A phenylalanine on a helix of the target, a bacterial protein N-acetyltransferase of the RimJ/RimL family, formed a hydrophobic ledge beneath the third helix of a 63-residue minibinder. All structures and binding effects described here were computed, and experiments might show otherwise.

Target sequence: MKIREFEIDNDFDIIKDWITDERTHAMWSANHLIYPLDKDNLCKVLSEIKEMFGDKAFVAVTDEGSVVGFYCYSLNNTTNEGMLKFVVVSPQVRGKGVAGEMIKLALKEAFDNPDANAVHLNVFPENIRAKKFYEKIGFKERRTDENAFMFKDEAWGRCNMVISKLL

Starting binder: NDFLDNVDYAFLTKEEFERLKDVLRELRREYKKTKKGSKKNKKLKRQINRAKEILEYYLGRSS

The two are predicted to dock like this:
């Protein structure tokens, strides 16, 4: 598996159908992306997070050349913390360790930067599978807020999870 | 900036989120005009980081 920069004209049609229900889309995007996923809207959001935070978008590619994962990442040079955003994998590879391999590669790249002391991310605590997945990787809960987001009539929390650079 | 100081960190509305993006852009414009290391430069750098942290609080979850 290798990581490369996301190429919207080549990769959008691959990722566009990975999330097929509105609730899962909201858990992924916190409604910062429209449902169903739209190419022009995604392009706008990626441009905005690049401008605001220096984020780049990446895809995970198998040795056979299949795009199987997506995420965004930037390092905050004021805090010396990187942040993972919009992490998603192809539903066709769920339960095969693909998400774990992708995140470990992302962390290796992040920590190769000497200015990076930690990497953090946000997850909805109601997304039990994702929270447990990140705990297994070695992320630890740093802060959880209740009732921080509304999806229709459901109130969801916000959980910030962090992994520190070892040595 | 009164908006940045008074925004509810835990309950940012969509309108406040869009406004905070504009605040960040303005803070960066002002930051570029300041002498590196000056009192105003250091204050603006702190405000920029606070705006970034609030915005990132509401951006991007993992599925």

That residue, Phe53, lay beside target Met52, which met the binder's second helix. The binder's C-terminal tail ran past target Trp28, Val87 and Asn122. Each variant was compared with the working design, the best obtained up to that point.

## Design 1: Y9E+R61L

Y9E+R61L was predicted to strengthen binding. In the binder's tail, Leu61 kept the arginine's packing against target Ala30, Asn122, Val123 and Phe124, but its backbone hydrogen bonding moved from Trp28 to Phe86 and Val87. In the binder's N-terminal loop, Glu9 only grazed target Arg143, where tyrosine had packed. Leucine plausibly suited its largely nonpolar surroundings, although this pairing could not apportion credit. Both changes were carried forward.

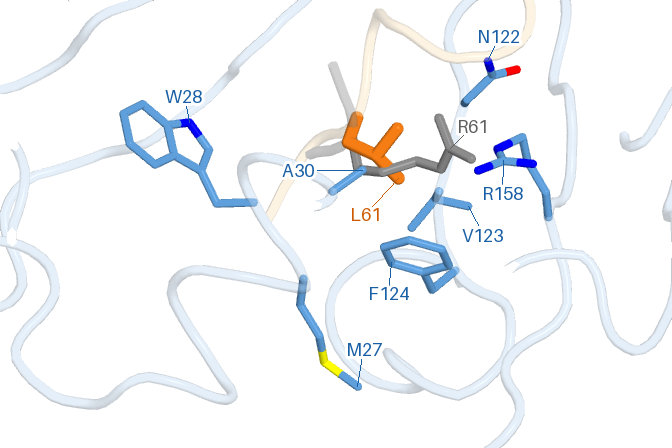
R61L near target Trp28, Ala30 and Phe124, with the old side chain gray, the new one orange and target residues blue. These views use one predicted model apiece and draw its polar contacts as dashes; the description keeps to bonds found in a majority of the models.

## Design 2: F11W+G60L

F11W+G60L weakened predicted binding and was set aside. Binder loop residue Trp11 added target Asn147 to the existing Ala148 contact. In the tail, Leu60 replaced glycine's backbone hydrogen bond to target Asn122 with packing against Ala30, Asn122, Phe124 and Arg158. Binder Glu56 lost its salt bridge to target Lys85, perhaps because added bulk displaced the chain.

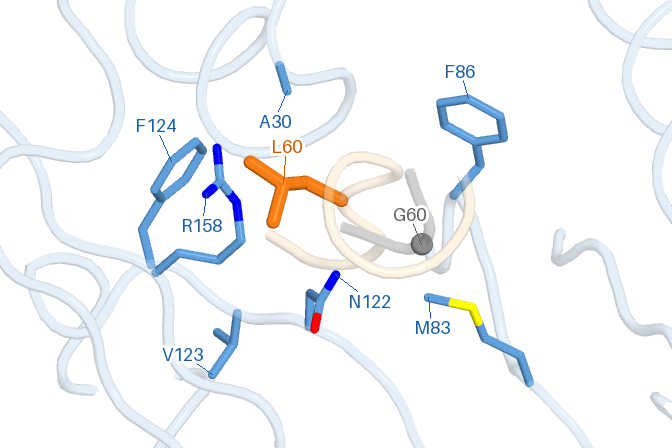
G60L among target Ala30, Asn122, Phe124 and Arg158.

## Design 3: K52I

K52I left predicted binding about the same and was not retained. Isoleucine in the third helix rested on target Phe53 as lysine had, suggesting that either hydrocarbon chain could cover the ring.

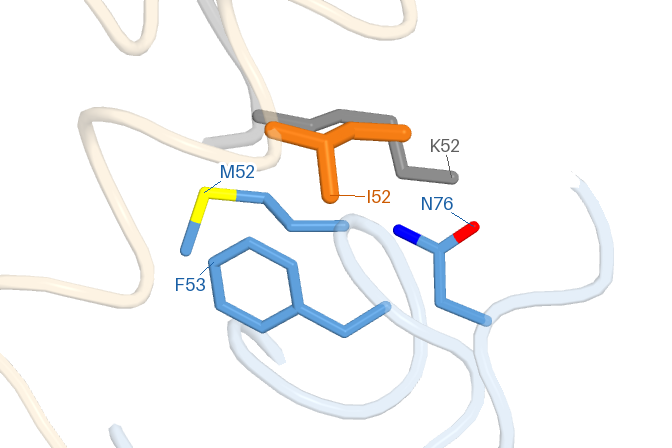
K52I beside target Met52, Phe53 and Asn76.

## Design 4: E9K+F17E

E9K+F17E made little difference to predicted binding, and the working design stood. Binder Lys9 brought a like charge near target Arg143, while Glu17 in the second helix hydrogen-bonded to target His32 in place of phenylalanine's packing. The effects may have been small or may have cancelled.

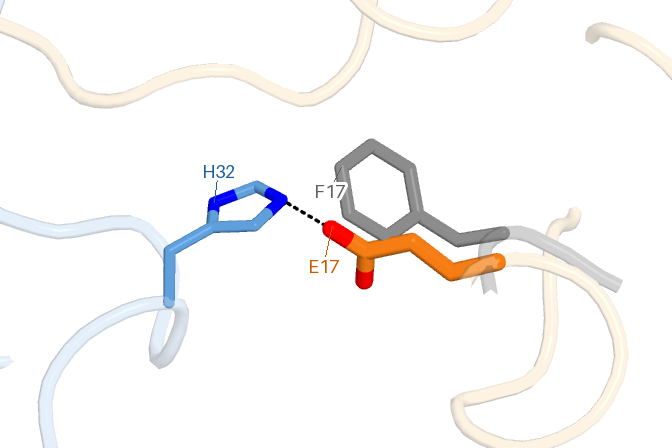
F17E beside target His32.

## Design 5: Y58N

Y58N was predicted to strengthen binding greatly and joined the working design. Late in the third helix, asparagine preserved the backbone hydrogen bond to target His32 but gave up tyrosine's packing on Arg158. That target arginine now bonded to the backbone of binder Ala10, and binder Leu59 shifted from target Phe53 to Phe86. Removing the ring may have relieved crowding.

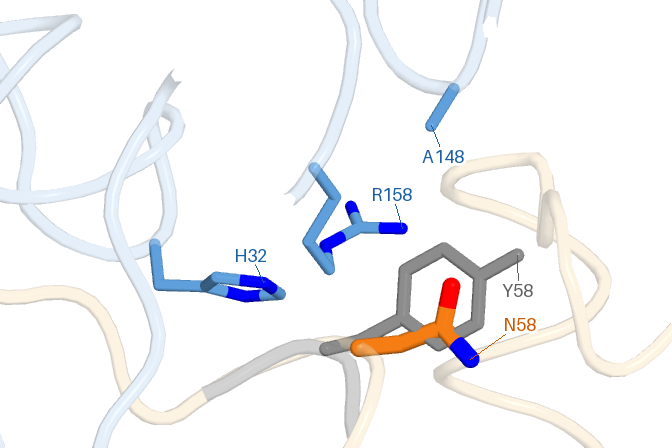
Y58N with target His32, Ala148 and Arg158.

## Design 6: N49D

With N49D, predicted binding was essentially unchanged, so asparagine stayed. Both similarly shaped side chains, projecting from the third helix, touched and hydrogen-bonded to target Thr78. The added charge apparently offered nothing.

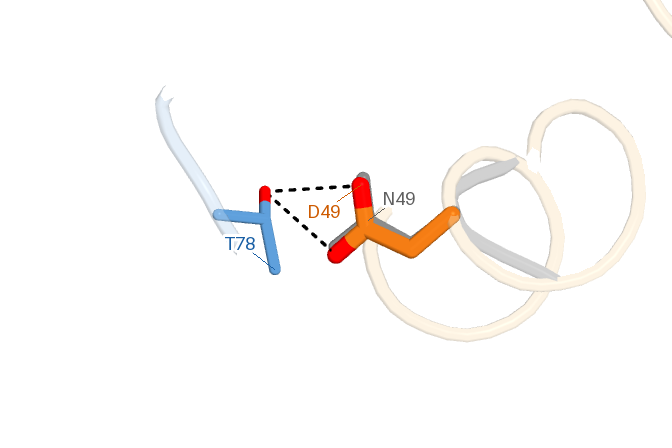
N49D next to target Thr78.

## Design 7: A10L

A10L was predicted to weaken binding and was dropped. Alanine in the N-terminal loop had lain against target Asp145, its backbone bonded to Arg158; leucine leaned on Arg143 instead. Binder Tyr57 lost its packing on target Arg143 and Asp145, suggesting that leucine competed with it for space.

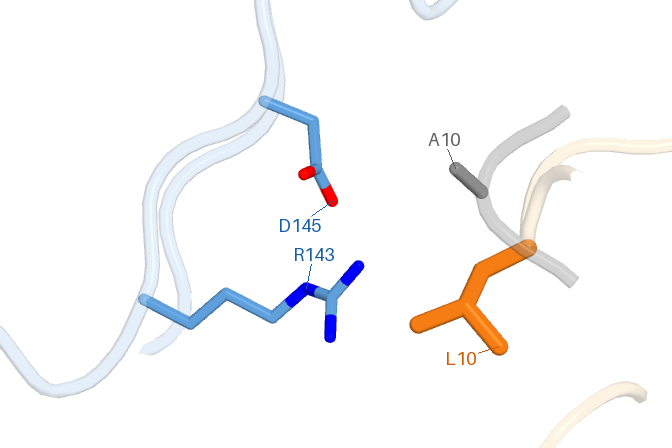
A10L near target Arg143 and Asp145.

## Design 8: S62L

Predicted binding weakened with S62L, and serine remained. Leucine extended this tail position's contacts beyond target Val87 and Tyr134 to Lys85, Phe86 and Leu121, but its backbone bonded to Asn127 rather than Asn122. The extra nonpolar contact may have come at the cost of a well-seated backbone.

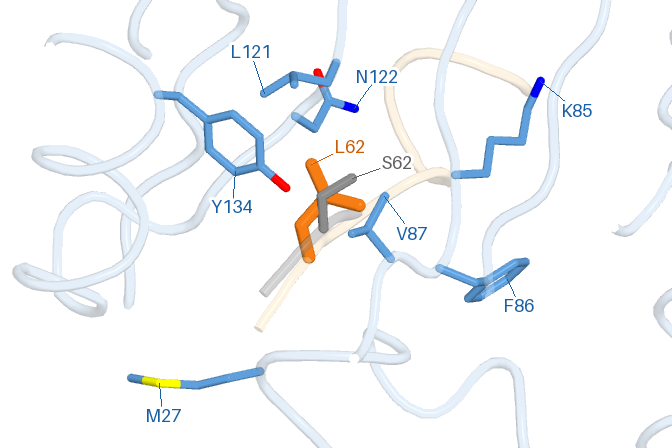
S62L among target Val87, Leu121, Asn122 and Tyr134.

## Design 9: L59W

L59W was predicted to weaken binding and was not adopted. Leucine, ending the third helix, had touched target His32, Lys85 and Phe86. Tryptophan left Phe86 and reached target Ile49, Met52 and Phe53. Binder Lys52 and Glu56 lost their packing on target Phe53 and Lys85 respectively, as though the indole had pushed its neighbours aside.

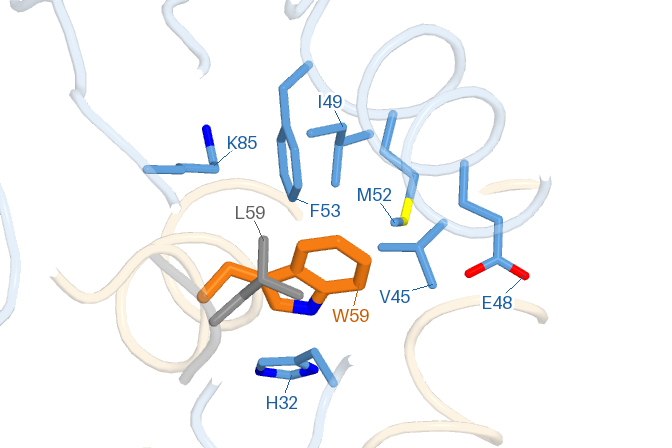
L59W with target His32, Ile49, Met52 and Phe53.

## Design 10: G60W

G60W sharply weakened predicted binding, so glycine stayed. Tryptophan spread across target Ala30, Asn122, Phe124, Ala148 and Arg158, but glycine's backbone bond to Asn122 disappeared, as did binder Glu56's packing on target Lys85. The junction of helix and tail probably needed glycine's small size or conformational freedom.

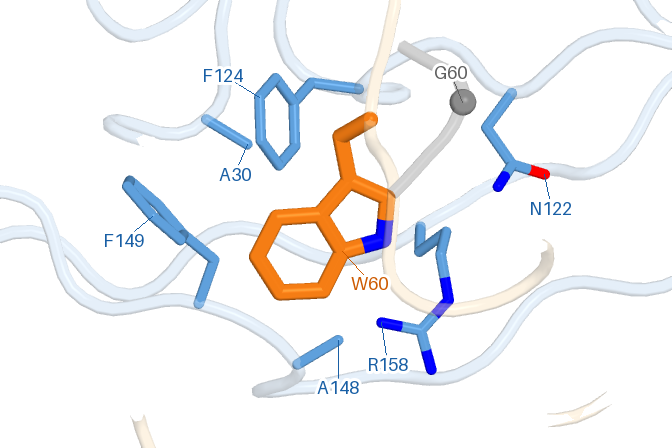
G60W near target Asn122, Phe124 and Arg158, with the old binder superimposed on the new pose.

## Design 11: N49T+N58D

N49T+N58D was predicted to weaken binding, and neither change was kept. Binder Thr49 lost the hydrogen bond to target Thr78 and scarcely reached it. Binder Asp58 gained a hydrogen bond to target His32 and a salt bridge to Arg158, but that arginine lost its bonds to the backbones of binder Ala10 and Tyr57. The new charge may have diverted it, although either change could have been responsible.

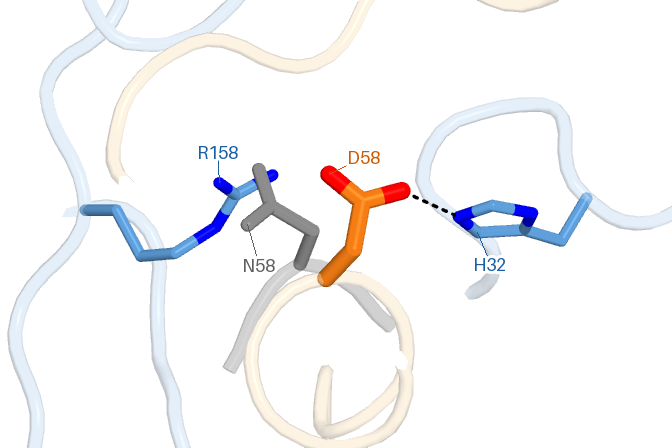
N58D with target His32 and Arg158.

## Design 12: K52R

K52R strengthened predicted binding and was carried forward. Arginine still lay on target Phe53, but also hydrogen-bonded to that residue's backbone and to Ser74, and touched Asn76. Its guanidinium group probably supplied polar contacts that neither lysine nor isoleucine had made, although hydrogen bonds elsewhere also rearranged.

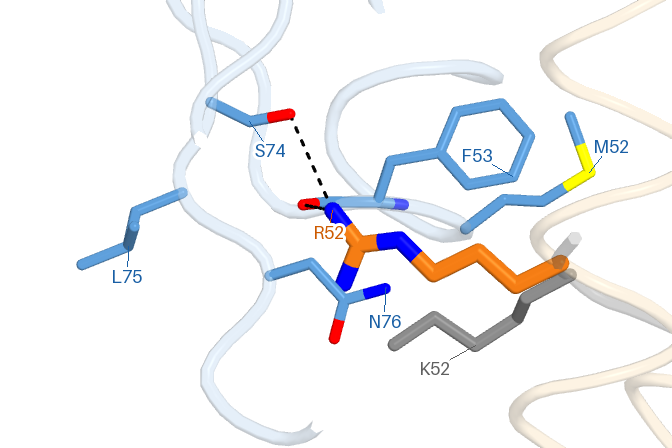
K52R beside target Phe53, Ser74 and Asn76.

## Design 13: F11Q+N49H

F11Q+N49H had no clear effect on predicted binding and was passed over. Binder Gln11 surrendered phenylalanine's packing on target Ala148 and Phe149, merely brushing Glu146 and Asn147. Binder His49 stayed against target Thr78 without asparagine's hydrogen bond to Asn76. The lost contacts appeared dispensable.

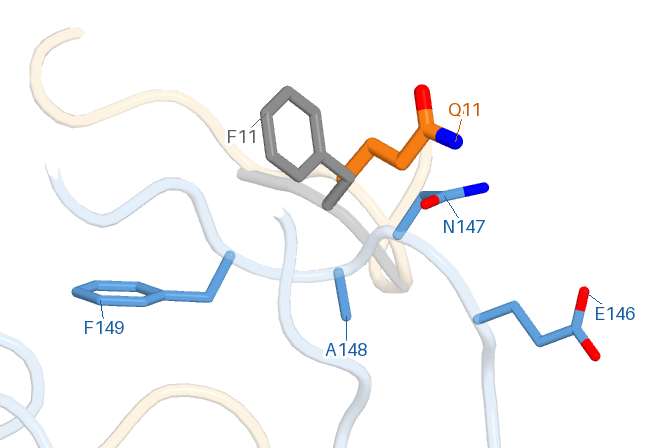
F11Q near target Glu146, Asn147, Ala148 and Phe149.

## Design 14: Y57M

Y57M was predicted to weaken binding, and tyrosine was retained. From the third helix, tyrosine had lain against target Arg143, Asp145, Arg158 and Asn160, hydrogen-bonding to Asp145 and the Arg158 backbone. Methionine kept only the Arg143 packing and the bonds made by its own backbone, suggesting that the ring and its hydroxyl suited this polar strand surface.

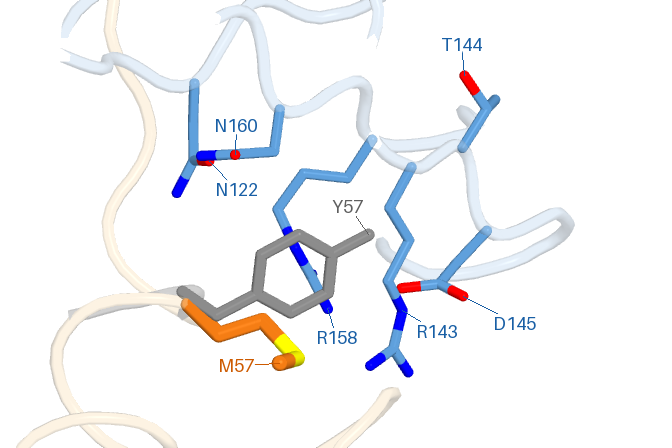
Y57M with target Arg143, Asp145, Arg158 and Asn160.

## Design 15: L24V+L55Y

L24V+L55Y greatly weakened predicted binding and was discarded. Val24 in the binder's second helix still touched target Met52. In the third, Tyr55 reached beyond target Phe53 to Ile49 and Met52, while binder Glu56 lost contact with Phe53. Crowding by tyrosine and valine's poorer helix propensity were both plausible causes, but were not separated.

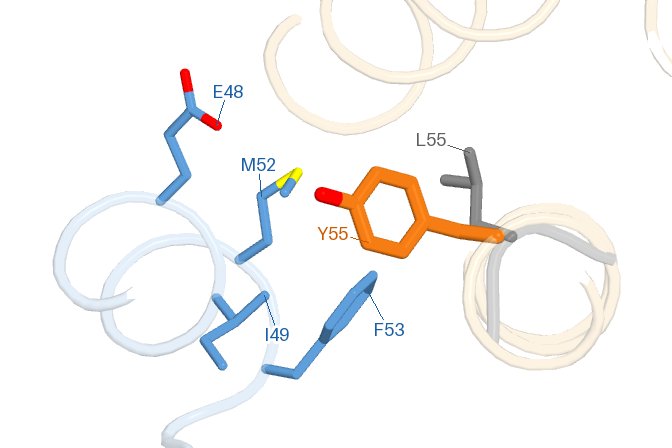
L55Y beside target Ile49, Met52 and Phe53.

## Design 16: E56D

E56D was predicted to weaken binding severely, so glutamate stayed in the third helix. Aspartate preserved the salt bridge to target Lys85 and the contacts with Phe53, Met83 and Asn122, but no longer packed against Lys85. Shorter reach or lower helix propensity may have mattered; the contacts alone did not explain so large an effect.

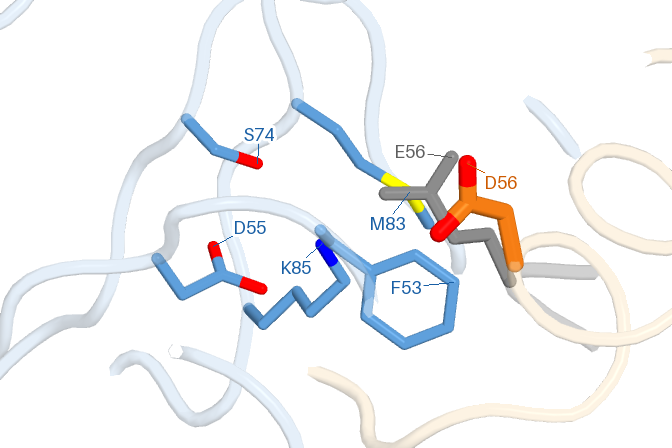
E56D among target Phe53, Asp55, Met83 and Lys85.

## Design 17: A10E+G60Y

With A10E+G60Y, predicted binding weakened greatly, and the working design stood. Binder Glu10 took over a salt bridge that Glu9 had by then formed with target Arg143, but sat near the like charge of Asp145. Binder Tyr60 pressed against target Ala30, Phe124 and Arg158, where glycine had only skimmed Lys85. The result fitted a need for glycine, though Glu10 may have contributed.

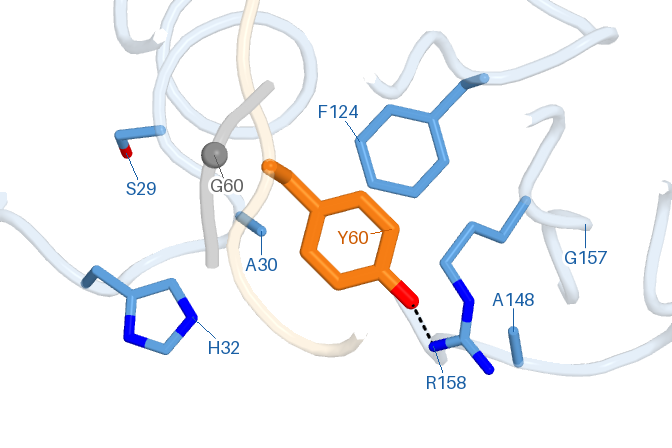
G60Y near target Ala30, Phe124 and Arg158.

## Design 18: E9Y

E9Y left predicted binding much as it was, and glutamate was kept. Restoring the loop's original tyrosine preserved packing on target Arg143 without the salt bridge. This pointed to R61L as the likelier source of the gain in design 1, although the background had since changed.

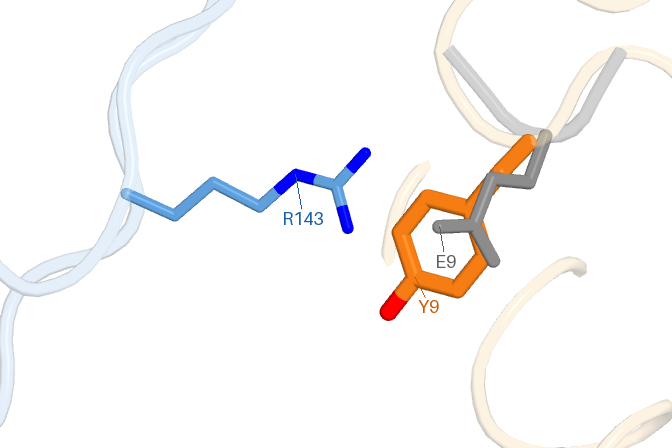
E9Y beside target Arg143.

## The final design

The best design carried Y9E+K52R+Y58N+R61L. It was predicted to bind far more strongly than the start, and its interface was modelled with confidence.

Final binder: NDFLDNVDEAFLTKEEFERLKDVLRELRREYKKTKKGSKKNKKLKRQINRAREILEYNLGLSS

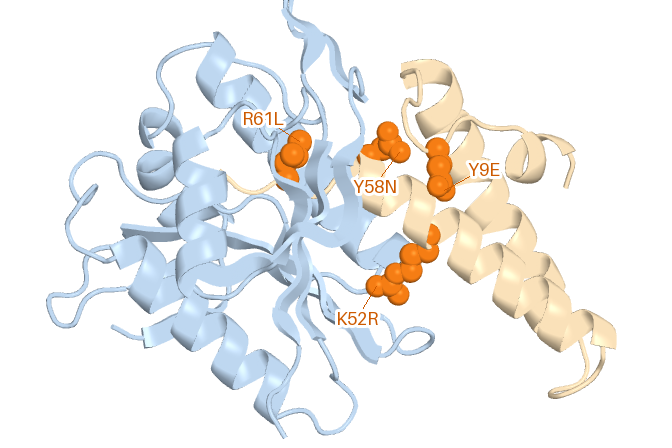
The final complex, with the target pale blue, the binder pale orange and side chains differing from the start as orange spheres.

The predictions favored an interface carried by the binder's third helix and tail. In the helix, they preferred arginine at 52 to reach target Phe53 and Ser74, glutamate at 56 against target Lys85, tyrosine at 57 across target Asp145 and Arg158, and a small, neutral asparagine at 58. Leucine suited binder position 59, and probably 55, beside target Phe53. The tail fared best with glycine at 60, serine at 62 and, probably, leucine at 61 against target Val123 and Phe124.

Binder positions 9, 11, 17 and 49 appeared more tolerant. The predictions argued against shortening binder Glu56 and against bulky side chains at binder positions 10, 58, 60 and 62, or tryptophan at 59, even where these touched more of the target.